Designing a helical minibinder for a STAS domain

A phenylalanine at the end of a leucine-rich helix marks this site on a STAS domain-containing protein from Cytophagales, with lysines and arginines nearby. The starting binder, 81 residues long, lays two helices against it. Nothing here was made or measured: structures and binding effects alike are predictions.

Target: MTNKVEIAQDHLLSKSCIKFTFHGKFTTEVCHQAVVEFNKKFQNSPAPFNFLWDCTPMAGFDLAARKEWITFLQSLEGKLGKVNVISDNIVTRGSARLLLKLFGLEGEVYKNYEEILQDKKGVNLNAA

Starting binder: QNDIDDELEERLDRMEEELEREIRKLRKEFRKEAPNLGGKGRGRVPFSVRYMERKFEIAEKYWERMDNIEKEAIKREAAKQ

In silico complex, binder last:
Amino acid sequence: MTNKVEIAQDHLLSKSCIKFTFHGKFTTEVCHQAVVEFNKKFQNSPAPFNFLWDCTPMAGFDLAARKEWITFLQSLEGKLGKVNVISDNIVTRGSARLLLKLFGLEGEVYKNYEEILQDKKGVNLNAA
Amino acid sequence: QNDIDDELEERLDRMEEELEREIRKLRKEFRKEAPNLGGKGRGRVPFSVRYMERKFEIAEKYWERMDNIEKEAIKREAAKQ
């Protein structure tokens, strides 16, 4: 199993986003590589950056890596739009909610893509 | 069917409520230091760094608790098998 983060331009409900797919363990090395790749690909792209973090293939993440990731997010203050998170793991979703709340990031945490579609199709639209 | 999952969700909800109280306390603490928080120029670096370090301390505490709760839930699930 390879520890990595895949980063690509994508669309969520016809809106542009940058999708991060977390595979395996999120280590400080993986985090550093992801930040370098993001900057190389998107540092000159127009703000705001809307993120989708797909944590479904994630097997764990180091505490130090979480801190480095937040430092990266703080470097984007003023440019971040929404941060939406997907995980089928209850604790991973709780950890994501903690991160969004404590560091003042706007977004939602979902169990899967189906929940996003239900939330965004007008059946259950929340202010956003 | 997922009694352990239901308990886990309840524990995580209670931890989120605790977190909200900790965030309010942190915000109040840094309001008392408003001259240090709002200052620019001389000695400004310590205030923004201290605020972020306090947020990291809170995050680390709760992430460690969540990880431990998950480990216990995995053991309980395995014991039911």

Replacements are always in the binder. Each candidate is built on and compared with the working design, the best so far, which is initially the starting binder.

What does D5→F/E9→W/E70→I do? It is predicted to be severely damaging. Binder D5 and E9 of helix 1 originally rest on target I90, while E70 of helix 2 hydrogen-bonds to target N89. The candidate cannot be placed reliably, so its contacts offer no explanation.

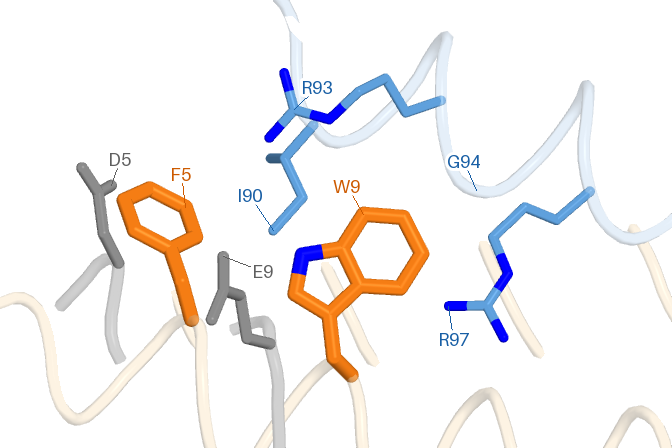
E9→W and D5→F near target I90, R93, G94 and R97, with old side chains gray, new ones orange and target residues blue. These views use one predicted model apiece and draw its polar contacts as dashes; only those that persist from model to model count as bonds in the text.

How does E16→D/F56→Y/W63→E fare? It is a poorer predicted binder. The tryptophan on helix 2 spans target L63, R66, I70, S95, L98 and L99. Glutamate pairs with target R66 but gives up much of that nonpolar coverage, probably a poor trade. Binder D16 keeps the salt bridge to target K101.

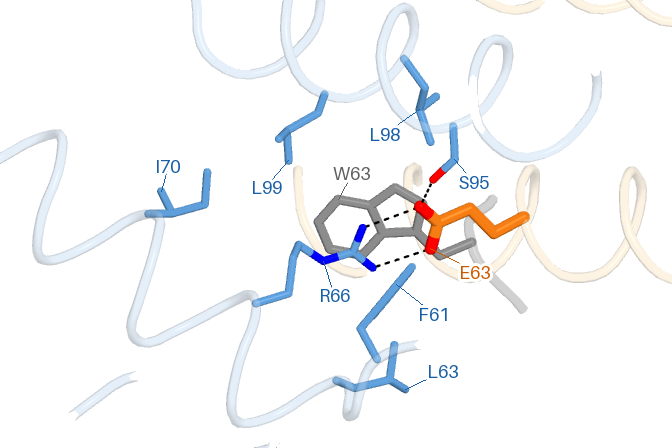
W63→E beside target L63, R66, I70, S95, L98 and L99.

What follows from E9→D/L12→Y/F56→L/D67→Y? Affinity is expected to fall sharply. Binder Y12 gains hydrogen bonds to target S95 and the V91 backbone. However, the smaller leucine at 56 loses target K67 and I70, and the salt bridge from binder 67 to target R66 disappears. These losses may outweigh the gain.

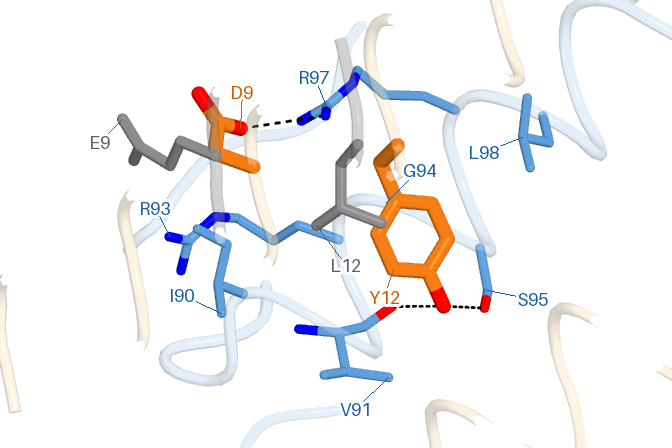
L12→Y and E9→D near target I90, V91, G94, S95 and L98.

And E16→Q/W63→Y/E64→I? This set is predicted to destabilize the complex greatly. Neutral glutamine cannot form the salt bridge to target K101, and tyrosine covers only R66 and S95 of the tryptophan's target patch. Binder position 64 makes no lasting contact either way.

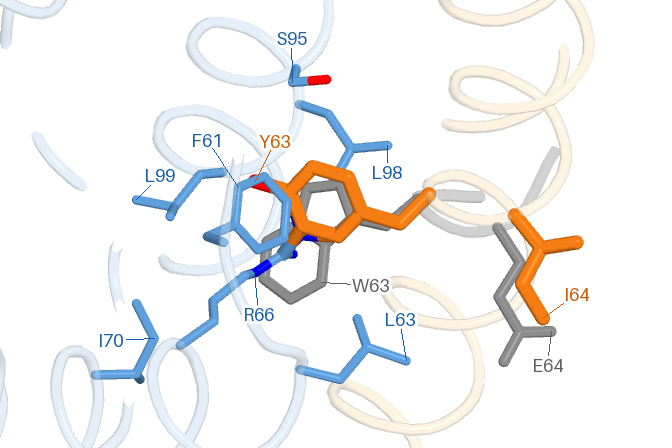
W63→Y and E64→I near target L63, R66, I70 and S95.

What happens with E20→D/K55→I/E60→D/E70→Q? The result is a much poorer predicted binder. Both aspartates retain their salt bridges, to target K101 and K67 respectively, and isoleucine still meets target L102 and F103. Binder Q70 loses the hydrogen bond to target N89, but such modest changes hardly explain the drop.

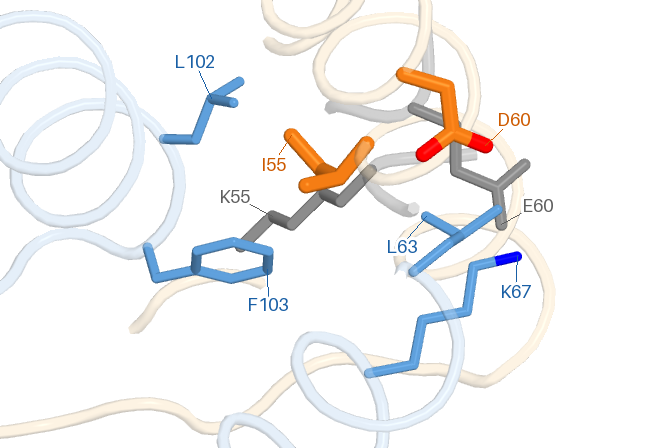
K55→I and E60→D with target L63, K67, L102 and F103.

How does L12→F/E16→R/F56→L compare? It is expected to reduce affinity. Arginine abandons the salt bridge to target K101 and sits near target R97, where like charges probably repel. Leucine at 56 retains only target I70, while binder F12 adds a contact with target V91.

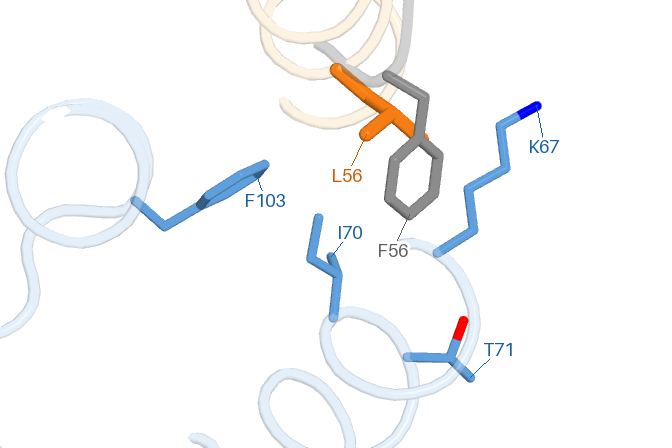
F56→L beside target K67, I70, T71 and F103.

What comes of E20→D/F56→Y/A59→M/D67→Y? It is predicted to be highly damaging. Methionine reaches target L102 and F103, which alanine only grazes, but the binder shifts. Its Y56 moves to target Q74, and its Y67 lies on target F61, D62 and L63 instead of pairing with R66. The added bulk may not fit the original arrangement.

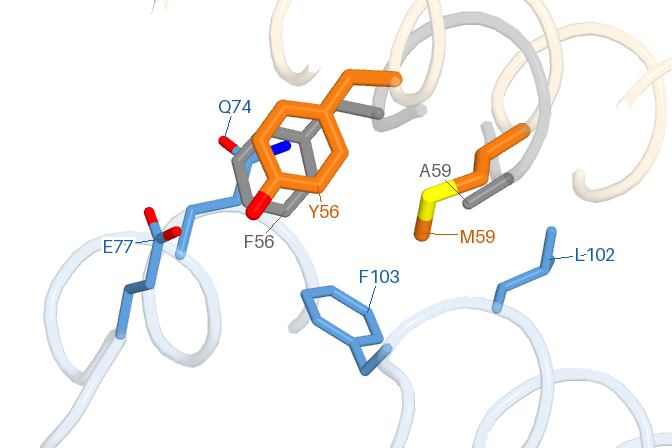
F56→Y and A59→M near target Q74, L102 and F103, with the old binder overlaid on the new pose.

What about A59→F/E60→A/D67→W? A large loss of affinity is expected. Phenylalanine finds target L99 and L102, but neither alanine nor tryptophan holds a steady contact. Helix 2 thus loses its salt bridges to target K67 and R66, a plausible cause.

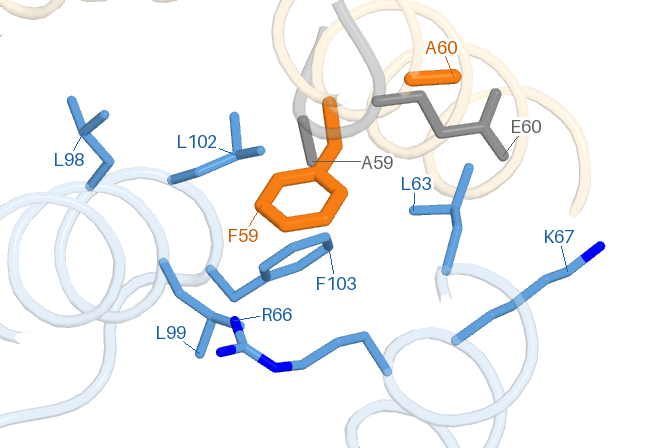
A59→F and E60→A near target K67, L99 and L102.

Where does L12→K/E60→K/Y62→H/E70→Q lead? It gives a far poorer predicted binder. Lysine at 12 trades packing on target I90 for an unfavorable approach to target R97, and binder E16 loses target K101. Lysine at 60 cannot pair with target K67, although binder E53 steps in. Added positive charge seems ill-suited to this basic rim.

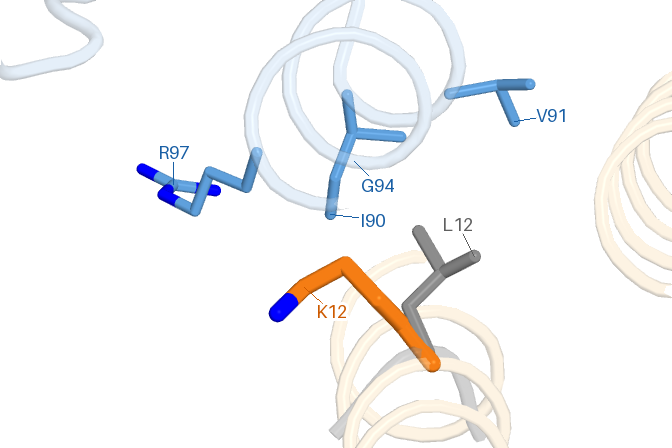
L12→K near target I90, V91, G94 and R97.

What is the effect of E20→D/K55→I/F56→Y/W63→Y? It is predicted to destabilize the complex. Both tyrosines hydrogen-bond to the target backbone, Y56 at target K67 and Y63 at target S95 and L99. Yet both lose target I70, and Y63 also stops packing against the target's leucines. Polar bonds apparently do not repay that lost burial.

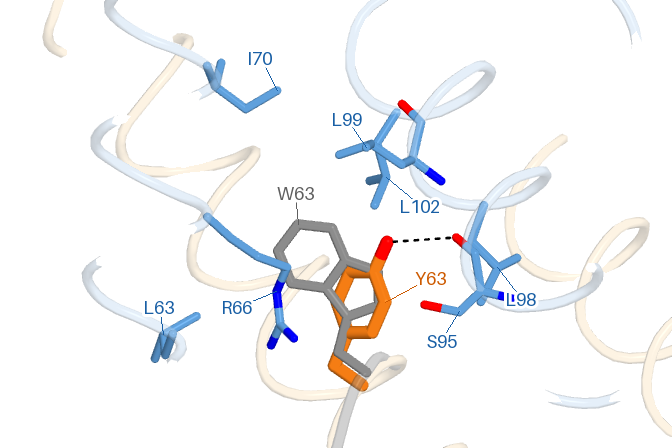
W63→Y with target R66, I70, S95, L98 and L99.

How does L8→Y/K55→R/E60→L/E70→L turn out? Affinity is expected to drop steeply, and no dependable pose emerges. The replacements remove the glutamates that bond to target K67 and N89, but without a trustworthy structure the cause stays open.

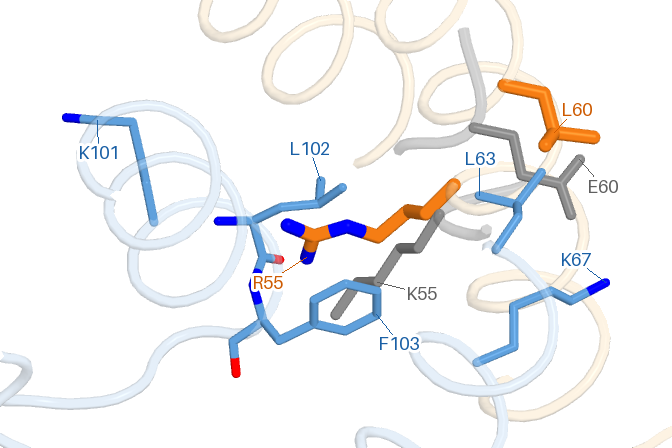
K55→R and E60→L near target K67, L102 and F103, overlaid on the earlier design's pose.

What does L8→F/E16→N/E60→G bring? It is predicted to be very damaging, again with an uncertain placement. The acids facing target K101 and K67 are gone, and glycine tends to weaken helices. Either could contribute.

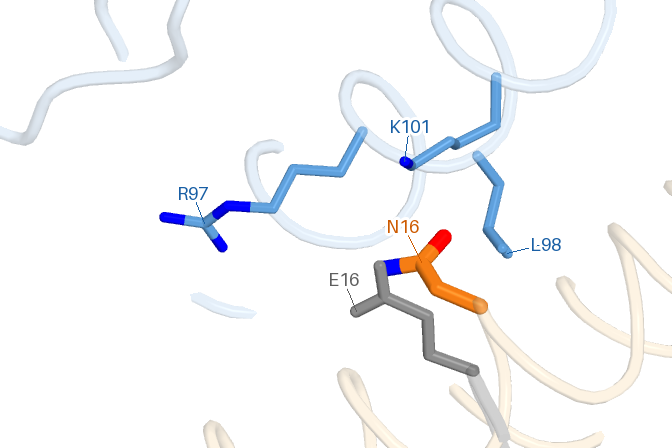
E16→N near target R97, L98 and K101.

How about L8→V/F56→Y/I58→F? This candidate is a poorer predicted binder. Tyrosine hydrogen-bonds to target T71 but leaves target K67, and binder F58 only brushes target L102, against which isoleucine packs. Binder position 8 stays peripheral. Looser packing along helix 2 may be responsible.

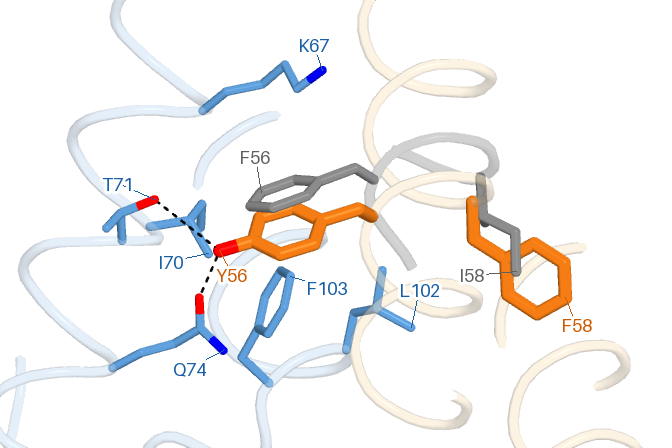
F56→Y and I58→F near target K67, I70, T71, L102 and F103.

What results from E16→P/F56→Y/E70→Q? Reduced affinity is expected. Proline touches target R97 and L98 but forfeits the salt bridge to target K101 and may strain helix 1. Tyrosine loses target F103, and glutamine loses the bond to target N89.

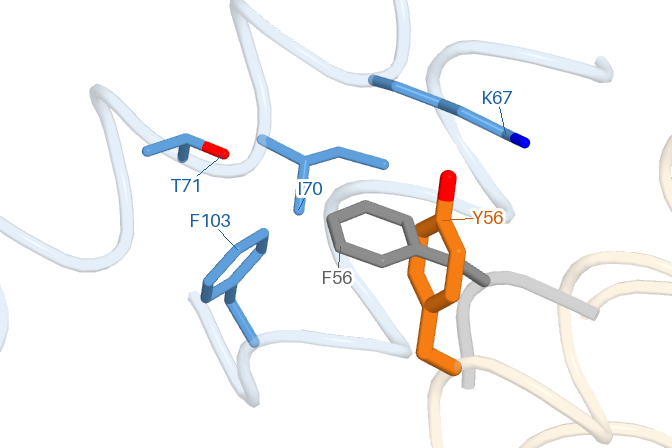
F56→Y with target K67, I70, T71 and F103.

How does E9→Q/I69→L/E70→Q perform? It is predicted to be advantageous and becomes the working design. Leucine reaches target V91, with which isoleucine has no steady contact. Binder Q9 stays on target I90, and this time Q70 keeps the bond to target N89. The new nonpolar contact is a plausible source of the gain, though no candidate isolates it.

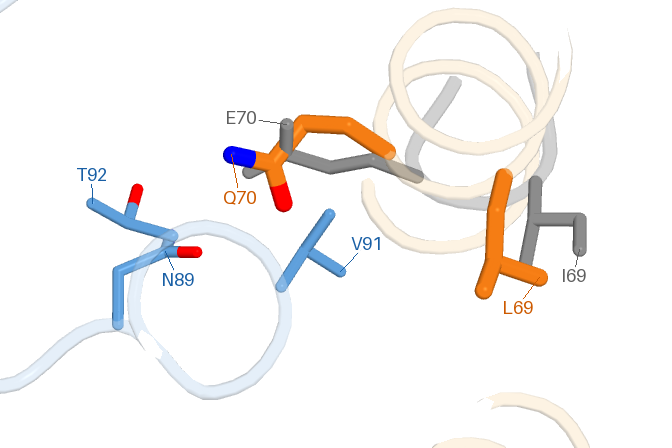
E70→Q and I69→L beside target N89, V91 and T92.

What does K55→I/I58→L/W63→L do on this background? It is predicted to destabilize the complex severely. Leucine at 63 keeps target R66 but loses target L63 and I70, probably because it is too small. Binder I55 loses target F103, and L58 withdraws from target L102.

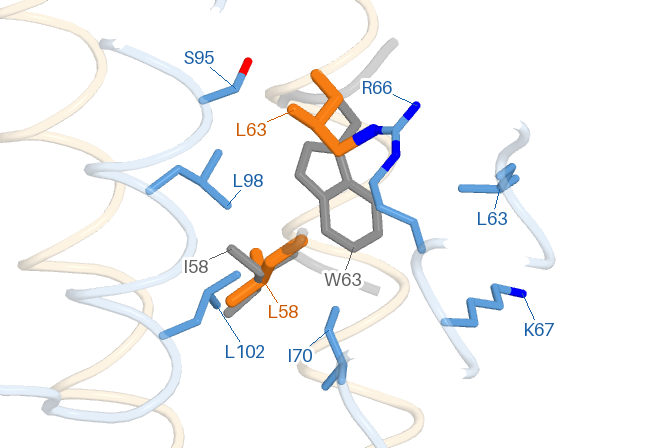
W63→L and I58→L near target L63, R66, I70 and L102.

And I23→L/K55→I/F56→W/I58→L? It is expected to enhance affinity, and these replacements are carried forward. Binder L23 keeps target K101 and L102, I55 keeps target L102 and F103, and W56 keeps target K67, I70 and F103, while L58 only skims target L102. With no new partners, the gain may come from a larger ring and more nonpolar cover around target F103. The previous candidate shares the replacements at 55 and 58, which suggests that W63→L is costly there, though the other changes here prevent a clean comparison.

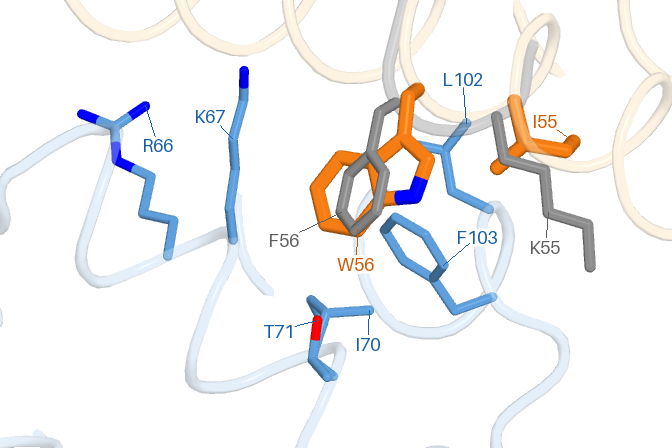
F56→W and K55→I beside target K67, I70, L102 and F103.

This candidate, carrying E9→Q/I23→L/K55→I/F56→W/I58→L/I69→L/E70→Q, is the best overall. It is a better predicted binder than the start and has a confidently modelled interface.

Final binder: QNDIDDELQERLDRMEEELERELRKLRKEFRKEAPNLGGKGRGRVPFSVRYMERIWELAEKYWERMDNLQKEAIKREAAKQ

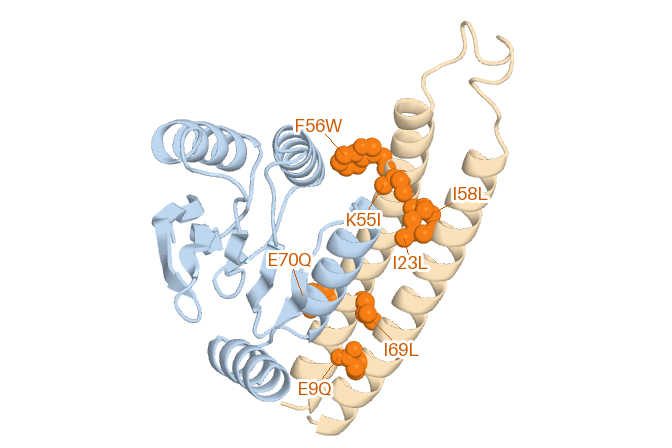
The final complex, with the target pale blue, the binder pale orange and side chains that differ from the start as orange spheres.

The predictions favor a nonpolar core with acidic edges, although replacements always come in groups, so single positions are judged by inference. The core wants tryptophan at binder 63, against target L63 and R66, and tryptophan or phenylalanine at 56, against target K67, I70 and F103. Binder L19, L23, I55, Y62 and M66 together cover target L98, L102 and F103. At the other end, binder L12 rests on target I90, L69 on target V91, and Q70 hydrogen-bonds to target N89 and T92.

Around that core, the favored designs keep binder E16 and E20 on target K101, E60 on target K67, and D67 on target R66. The predictions discourage removing or shortening these acids, placing positive charge near target R97, shrinking binder W63, using tyrosine or leucine at binder 56, and adding bulk at binder 59, even when a new contact appears in exchange.